The binder covers a largely nonpolar surface on the exosome complex component Csl4 from Archaeoglobus fulgidus. Strands and loops, including the target's N-terminal stretch, form this patch, and a few charged side chains accompany it. All structures and binding outcomes here are computer predictions, not measurements.

Target sequence: MRFVMPGDRIGSAEEYVKGEGVYEEGGELFAAVAGKLIIKDRVAKVESISPIPEIVKGDVVLGRVVDLRNSIALIEVSSKKGENRGPSNRGIGILHVSNVDEGYVKEISEAVGYLDILKARVIGDNLRLSTKEEEMGVLRALCSNCKTEMVREGDILKCPECGRVEKRKISTDYGKGEW

Starting minibinder, 94 residues: QLPKNKGIQMQAQLKGDTLYLNFKYQYEPEFYEKIAERLQKYPGVKAVIRPLKAKELKKLSKKEQEKAKKLFEKLFGVKLAQKGDIFYLNYPPQ

Co-folded model of the target and the binder:
């Protein structure tokens, strides 16, 4: 895969058909934009670079619970919804027990568990998170006893291997495999 | 006139033999490597590339900006659009 800059020669107009991001001058094809040169079926196209994504307040992010404290969970945020590339400001976010659900939650462990995959709304600087919305919350959880992926049954999660029942703030998208 | 897409936005100045390039956004490493590769073909010029700077922007000398524009256009075979202190890349002639 060749990375090109505007003005780089791609080849002859007799060899390739110009596609998006390519211009022709004097029987030669050149890159019109900076980006990745893609040649398919003799069509030369340049996929323009774009800024690395950045997480901002209001974004929906995906993450993994990596630590549980008394009233907070530390979430390893790796991506934002709708974006394949890792954001430049990915890192550890904070989910406070007051932001996990609309109702009262006594302990953060009632809402999330270690290594849970969840989606959350960014509500403030430094990746402050909320799972209050119905669509937010746990998307996949492993049984704390046997590490088997738990299955949703109504408002609870059940381990199909050992029968353990656990509670989470369950996303309406639990178990769908969509991030 | 500016294109519909923002394009790549940068400030540039040439001080002595050093070309300073400050980009508004962070881009993939391949982009910066390509700039460095191109500069290797023009002896006597060094580049300082800063993909993002969170600190204050300093006022740029108009003379140093014009020198930087001409050098960049020569090295990359492009014409830079300009608005104020910002140069826009990605818009060679059609």
């Amino acid at each position: 895969m060749r990375f090109v800059m505007p003005g780089d020669r791609i080849g002859s107009a007799e060899e390739y058909v110009k596609g998006e991001g390519v211009y022709e001058e004097g029987g030669e094809l050149f890159a019109a934009v900076a980006g990745k040169l893609i040649i398919k079926d003799r069509v030369a196209k340049v996929e323009s670079i774009s800024p690395i994504p950045e997480i901002v307040k209001g974004d929906v992010v995906l993450g993994r619970v990596v630590d549980l404290r008394n009233s907070i969970a530390l979430i390893e945020v790796s991506s934002k919804k709708g974006e394949n590339r890792g954001p430049s400001n990915r890192g550890i976010g904070i989910l406070h027990v007051s932001n996990v659900d609309e109702g009262y939650v006594k302990e953060i462990s009632e809402a999330v568990g270690y290594l849970d995959i969840l989606k959350a709304r960014v509500i403030g600087d430094n990746l402050r998170l909320s799972t209050k919305e119905e669509e937010m919350g746990v998307l996949r959880a492993l049984c704390s006893n046997c590490k088997t992926e738990m299955v949703r049954e109504g408002d609870i999660l059940k381990c199909p291997e050992c029968g353990r029942v656990e509670k989470r703030k369950i996303s309406t998208d639990y178990g769908k495999g969509e991030w | 006139q500016l294109p519909k897409n923002k394009g790549i936005q940068m400030q540039a100045q040439l001080k002595g033999d050093t070309l300073y390039l400050n980009f508004k956004y962070q881009y993939e490493p391949e982009f910066y490597e390509k700039i460095a590769e191109r500069l290797q073909k023009y002896p006597g010029v060094k580049a300082v590339i800063r993909p993002l700077k969170a600190k204050e922007l300093k006022k740029l000398s108009k003379k140093e900006q014009e020198k930087a524009k001409k050098l960049f256009e020569k090295l990359f075979g492009v014409k830079l659009a300009q608005k104020g202190d910002i140069f826009y890349l990605n818009y060679p002639p059609q």

At the start, the binder's loop from Y25 to E28 lies along target I49 to I52, and its first helix meets target F3, M5 and D8. Each step alters the reference, meaning the best design so far.

What does N90D do to the starting design? Predicted binding is probably weaker, so the change is dropped. In a binder loop, N90 rests against target V33 and hydrogen-bonds to the backbone of target A34. With aspartate, the binder cannot be placed reliably. Trading a neutral hydrogen-bond donor for a negative charge may suit this spot poorly.

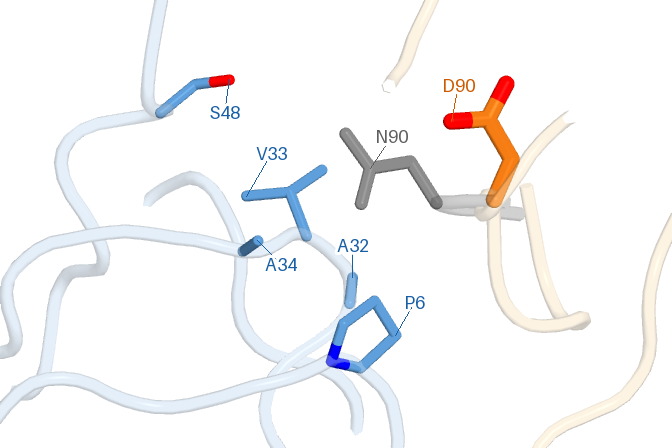
N90D near target V33, A34 and S48, with the old side chain gray, the new one orange and target residues blue. Each close-up shows one of several predicted models, with close polar atoms joined by dashes; a bond that most other predictions lack is treated as absent in the text.

How does P29E+E64A fare? The modelled interaction gets stronger, and this design becomes the reference. Binder positions 29 and 64, in the first and third helices, make no lasting contact with the target before or after. Elsewhere, binder E28 gains contact with target I52, while binder N90 loses its hydrogen bond to target A34. These contacts do not clearly explain the gain, and neither change can be credited alone.

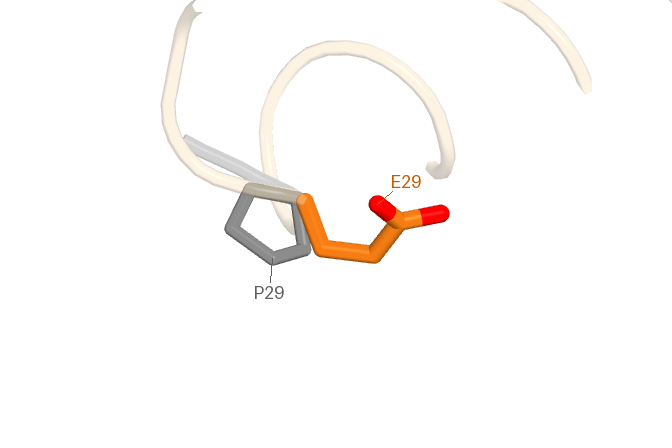
P29E, with no target residue near enough to show.

What follows from Q9P, in the binder's first strand? Predicted binding is about the same, and the reference stays. Neither side chain engages the target steadily. Binder N90 regains its hydrogen bond to target A34, but binder Q26 stops packing against target I52, and binder E28 loses its salt bridge to target R85. These differences may offset one another.

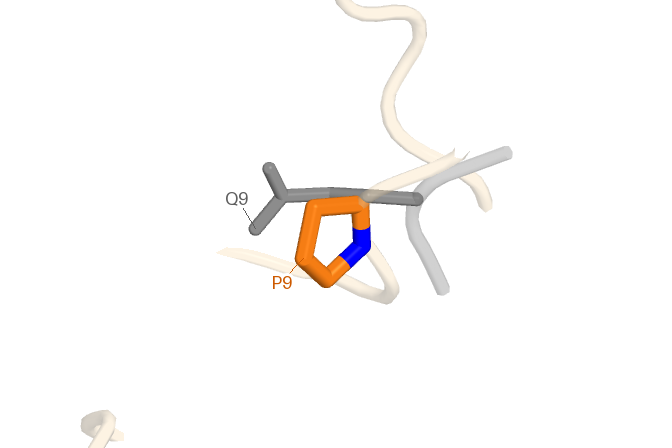
Q9P, with no target residue within drawing distance.

Does Y25K+R38K alter the interaction? The pair is predicted to be harmless, but brings no gain and is not kept. In the binder's loop, K25 lies against target P51 as the tyrosine did, plausibly using its hydrocarbon stem. On the first helix, K38 preserves arginine's salt bridge to target D8, though not its contact with target M5. Each lysine seems able to cover the main role of the residue it replaces.

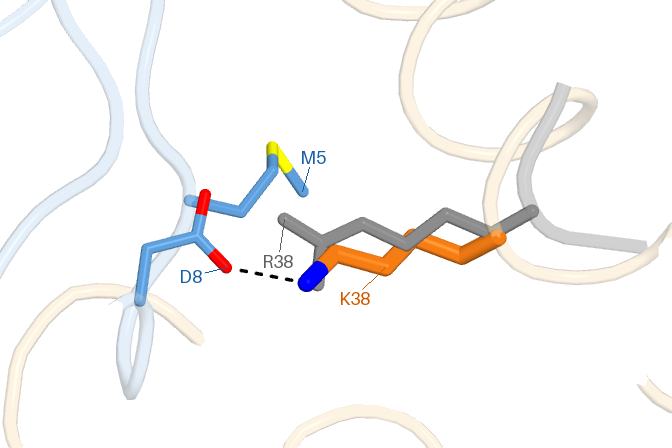
R38K beside target M5 and D8.

What happens with K34M, on the binder's first helix? It is predicted to strengthen binding and is carried into the reference. The lysine touched target F3, whereas methionine reaches both F3 and M5. A flexible, uncharged side chain probably fits these hydrophobic neighbours better. The binder also shifts: its I8 and F72 meet target M5 and its E28 meets target F3, while its F31 leaves target M5 and A34.

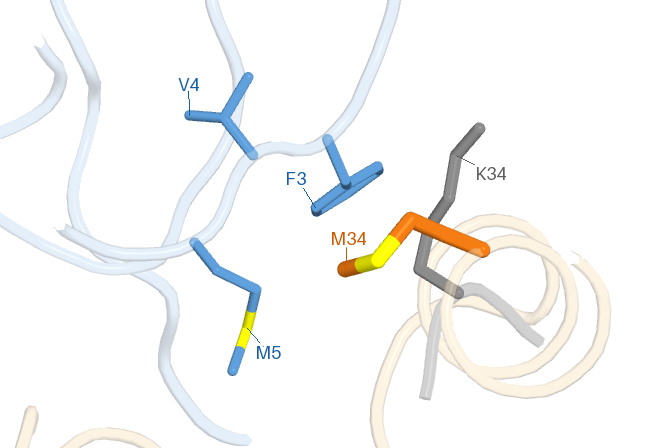
K34M with target F3, V4 and M5.

And if the changes are E28W+Y91W? Predicted binding is much weaker, and both are discarded. Binder E28 had touched target F3 and formed a salt bridge with target R85, while W28 lies against target I52. In another binder loop, Y91 only grazed target P6 and A32, but W91 contacts target M5 and P6 and hydrogen-bonds to the P6 backbone. The binder now sits differently altogether. Lost charge pairing or added bulk could be responsible, and new contacts evidently need not mean improvement.

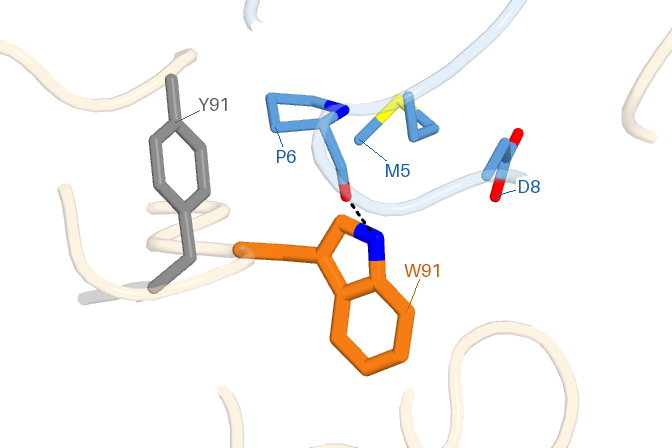
Y91W near target M5, P6 and D8, with the old binder overlaid on the new pose.

How does the reference respond to F31I+Y91L? The modelled interaction gets far weaker, so the pair is set aside. Binder F31, on the first helix, had rested against target F3 and I49, while binder Y91 was marginal to the interface. No dependable arrangement emerges for the variant. Losing the aromatic ring at position 31 is a plausible cause, although this step cannot separate the changes.

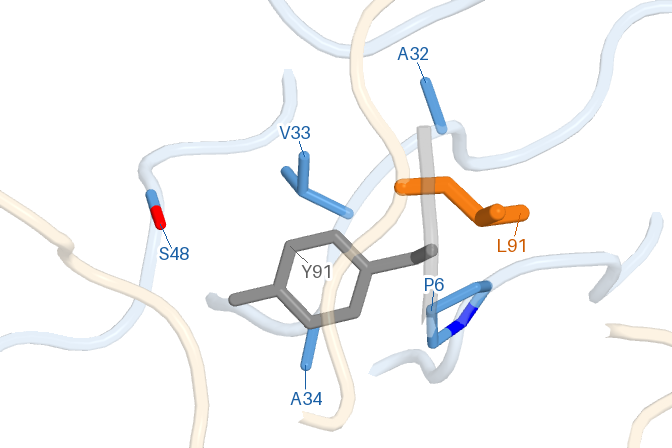
Y91L with target P6, A32, V33, A34 and S48.

What is the effect of Y27P? It is predicted to be very harmful, and tyrosine stays. From its loop, binder Y27 spans target I49, S50 and P51, whereas the proline variant has no trustworthy position on the target. Proline removes a broad ring and restricts the backbone, so both the packing and the shape of the loop may suffer.

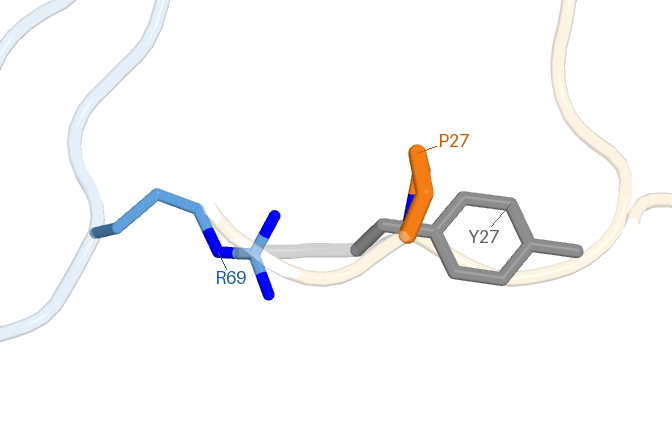
Y27P and target R69, with the old binder superimposed on the new pose.

Where does Y91K lead? Predicted binding is slightly stronger, making this the reference. Binder Y91 merely brushed target P6 and A32, and lysine has no steady partner. Its neighbour N90, however, recovers contact with target V33 and the hydrogen bond to the target A34 backbone, and binder K6 meets target P51. The benefit may be indirect, with a lysine that is comfortable in water letting the loop settle.

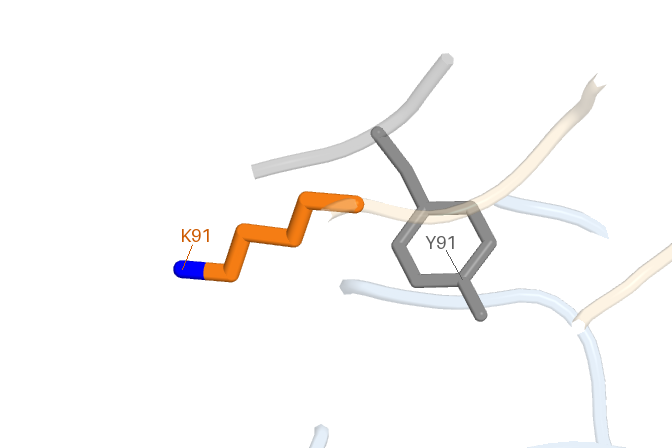
Y91K, with the old binder overlaid on the new pose and no target residue near enough to show.

What comes of Q26P+R38K? Together they are predicted to weaken binding, and neither is adopted. Binder loop position 26 retains its backbone hydrogen bond with target I52, and position 38 still pairs with target D8. The losses lie elsewhere: binder K6 leaves target P51, and binder N90 gives up target V33 and its bond to A34. New contacts from binder Q1 to target E54 and from binder N90 to target P6 apparently do not compensate.

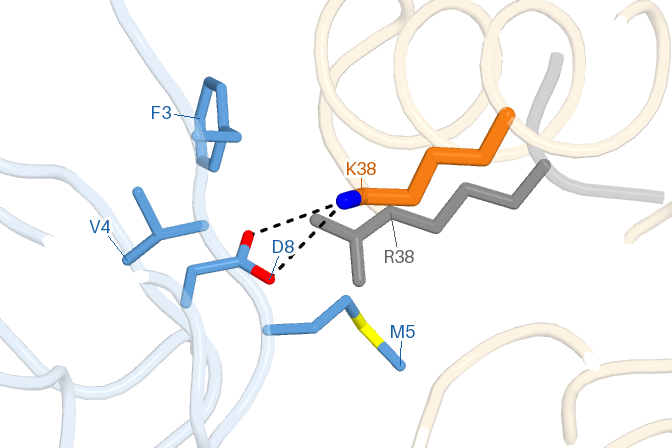
R38K alongside target F3, V4, M5 and D8.

How does E30I, on the binder's first helix, turn out? Predicted binding is far weaker, and the reference keeps glutamate. Binder E30 lies against target F3, but with isoleucine the complex cannot be modelled with confidence, so contacts offer little explanation. Perhaps a side chain branched close to the backbone fits the helix poorly, or the charge matters. A hydrophobic neighbour does not always call for a hydrophobic replacement.

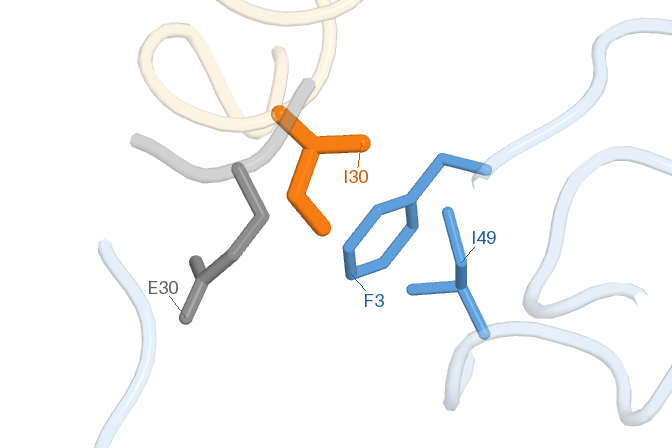
E30I near target F3 and I49, with the old binder superimposed on the new pose.

What does R38K do by itself? The modelled interaction is essentially unchanged, and arginine is retained. Binder K38 maintains the salt bridge to target D8 and also touches target M5, suggesting that either positive side chain serves. Because this step and the Q26P+R38K step share a reference, the earlier loss probably came from Q26P, alone or in combination.

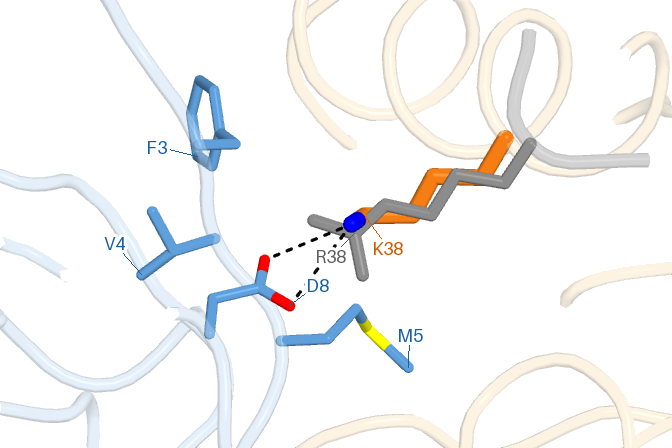
R38K shown with target F3, V4, M5 and D8.

What results from G7L+E28Q? The pair is predicted to weaken binding greatly and is left behind. Binder E28 had salt bridges with target K36 and R85 and lay against target F3 and I52, while neutral glutamine only skims that area. Binder G7, also in a loop, grazed target I49, and leucine finds no stable contact. The binder shifts, and its V78 leaves target P6. Losing the negative charge is a likely contributor, but replacing a flexible glycine could matter too.

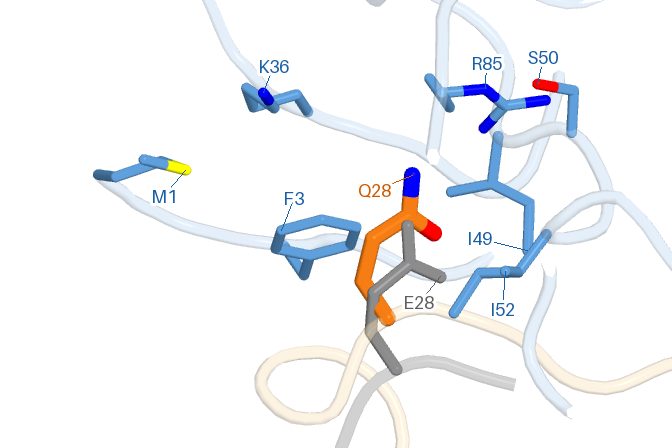
E28Q among target residues including F3, K36, I52 and R85.

How does F31V compare with the reference? Predicted binding is weaker, so phenylalanine remains. Binder V31 still touches target F3 and I49, but the binder moves: its E28 loses target F3, its K6 trades target P51 for S48, and its G7 gains a backbone hydrogen bond with target I49. The smaller side chain probably fills the hydrophobic space less well, even with the same partners.

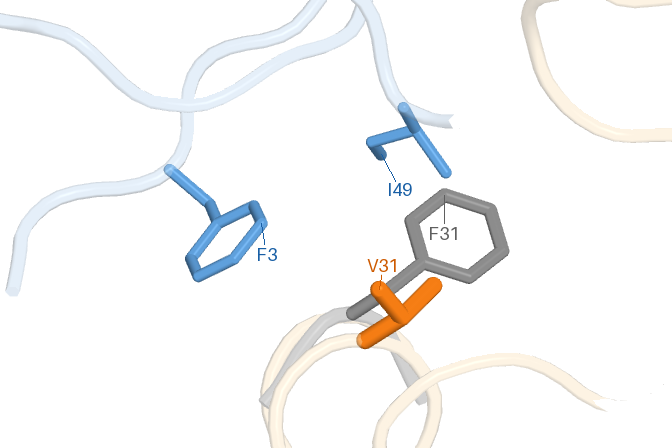
F31V next to target F3 and I49.

What about F76L, in the binder's third helix? The modelled interaction gets much weaker, and the change is rejected. Binder F76 sits against target M5, and the leucine variant yields no reliable complex. Aromatic rings often pair well with methionine, so shape and ring character may count here beyond simple hydrophobicity.

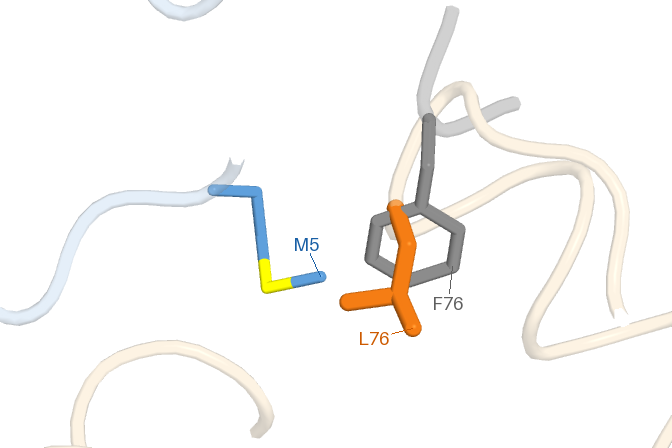
F76L beside target M5.

What difference does N5L make? It is predicted to be harmful and is not carried forward. Binder N5, in a loop, hydrogen-bonds to target S48. Leucine's side chain cannot do so and only brushes target S50 and P51. Among other rearrangements, binder F72 loses target M5, and binder L89 moves from target P6 to A34. The missing polar contact may underlie the decline.

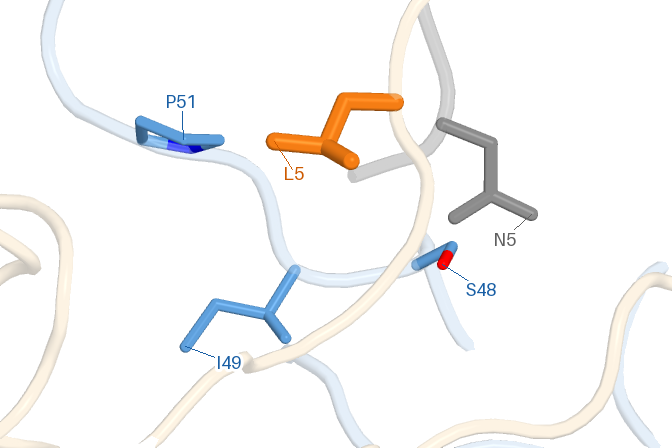
N5L with target S48, I49 and P51.

How does I8V, in the binder's first strand, play out? Predicted binding holds about level, and the reference is unchanged. Binder I8 rests on target I49, whereas the shorter valine scarcely reaches target A34 and I49. Gains elsewhere may compensate, including a backbone hydrogen bond between binder G7 and target I49 and contact between binder P92 and target Y23.

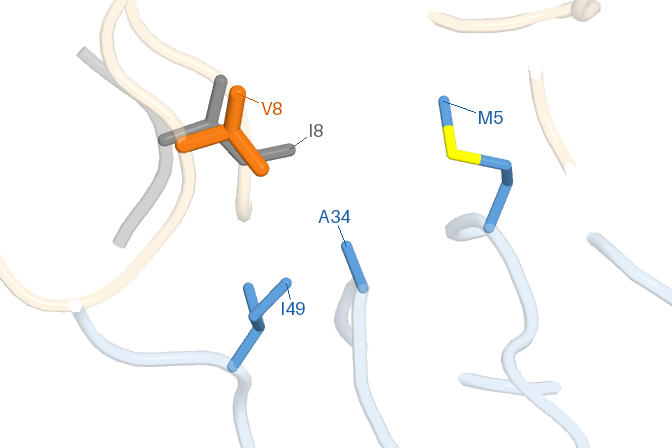
I8V near target M5, A34 and I49.

What does F31V+Q82N bring? It is predicted to weaken binding sharply, and the reference stands. Binder V31 keeps target I49 but loses target F3, while binder position 82, in the fourth strand, has no steady target partner in either form. The binder shifts, and its I8 and Y27 both leave target I49. F31V alone was already unfavorable, and the larger loss suggests an added, indirect effect of Q82N.

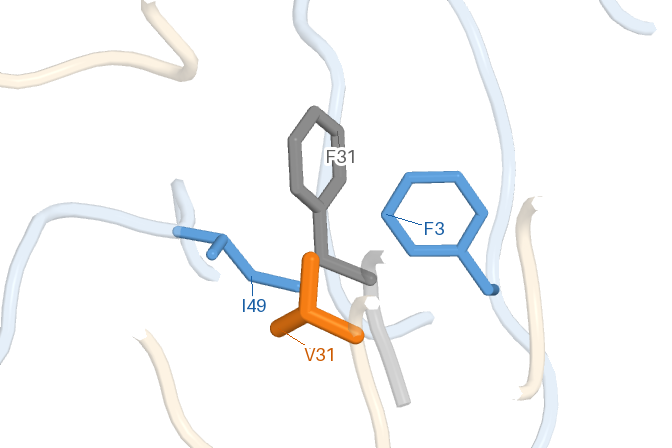
F31V shown with target F3 and I49.

The best design overall carries P29E+K34M+E64A+Y91K. Its predicted binding is much stronger than that of the starting design, although confidence in its modelled interface is only moderate.

Final sequence: QLPKNKGIQMQAQLKGDTLYLNFKYQYEEEFYEMIAERLQKYPGVKAVIRPLKAKELKKLSKKAQEKAKKLFEKLFGVKLAQKGDIFYLNKPPQ

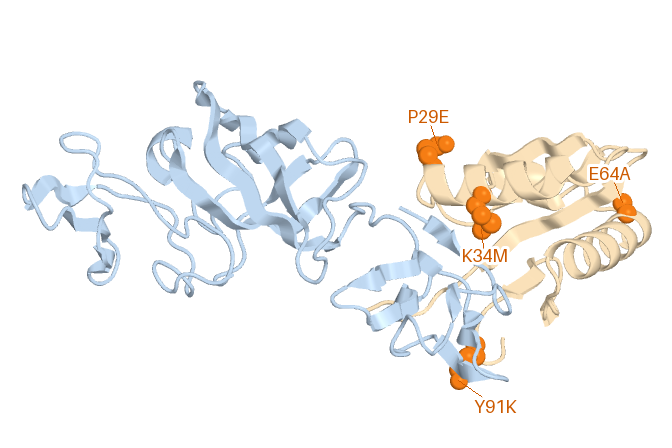
The whole final complex, with the target pale blue, the binder pale orange and side chains that differ from the start as orange spheres.

Against this target, the predictions favor hydrophobic cover over target F3, M5 and I49, supplied by methionine at binder position 34 and aromatic rings at 31 and 76. They also favor binder Y27 along target I49 to P51, beside the backbone hydrogen bond from binder Q26 to target I52. Binder V78 and L89 cover target P6, although alternatives there are untested.

Around that core, the predictions favor matched polar groups: a positive side chain at binder position 38 for target D8, asparagine at 5 for target S48, and probably asparagine at 90 for the target A34 backbone. Glutamate at binder position 28 appears to suit target K36 and R85, though it was only changed in pairs, and lysine is slightly preferred to tyrosine at 91. In the binder, the predictions argue against proline at 27 and probably 26, isoleucine in place of E30, and smaller aliphatic side chains in place of F31 or F76.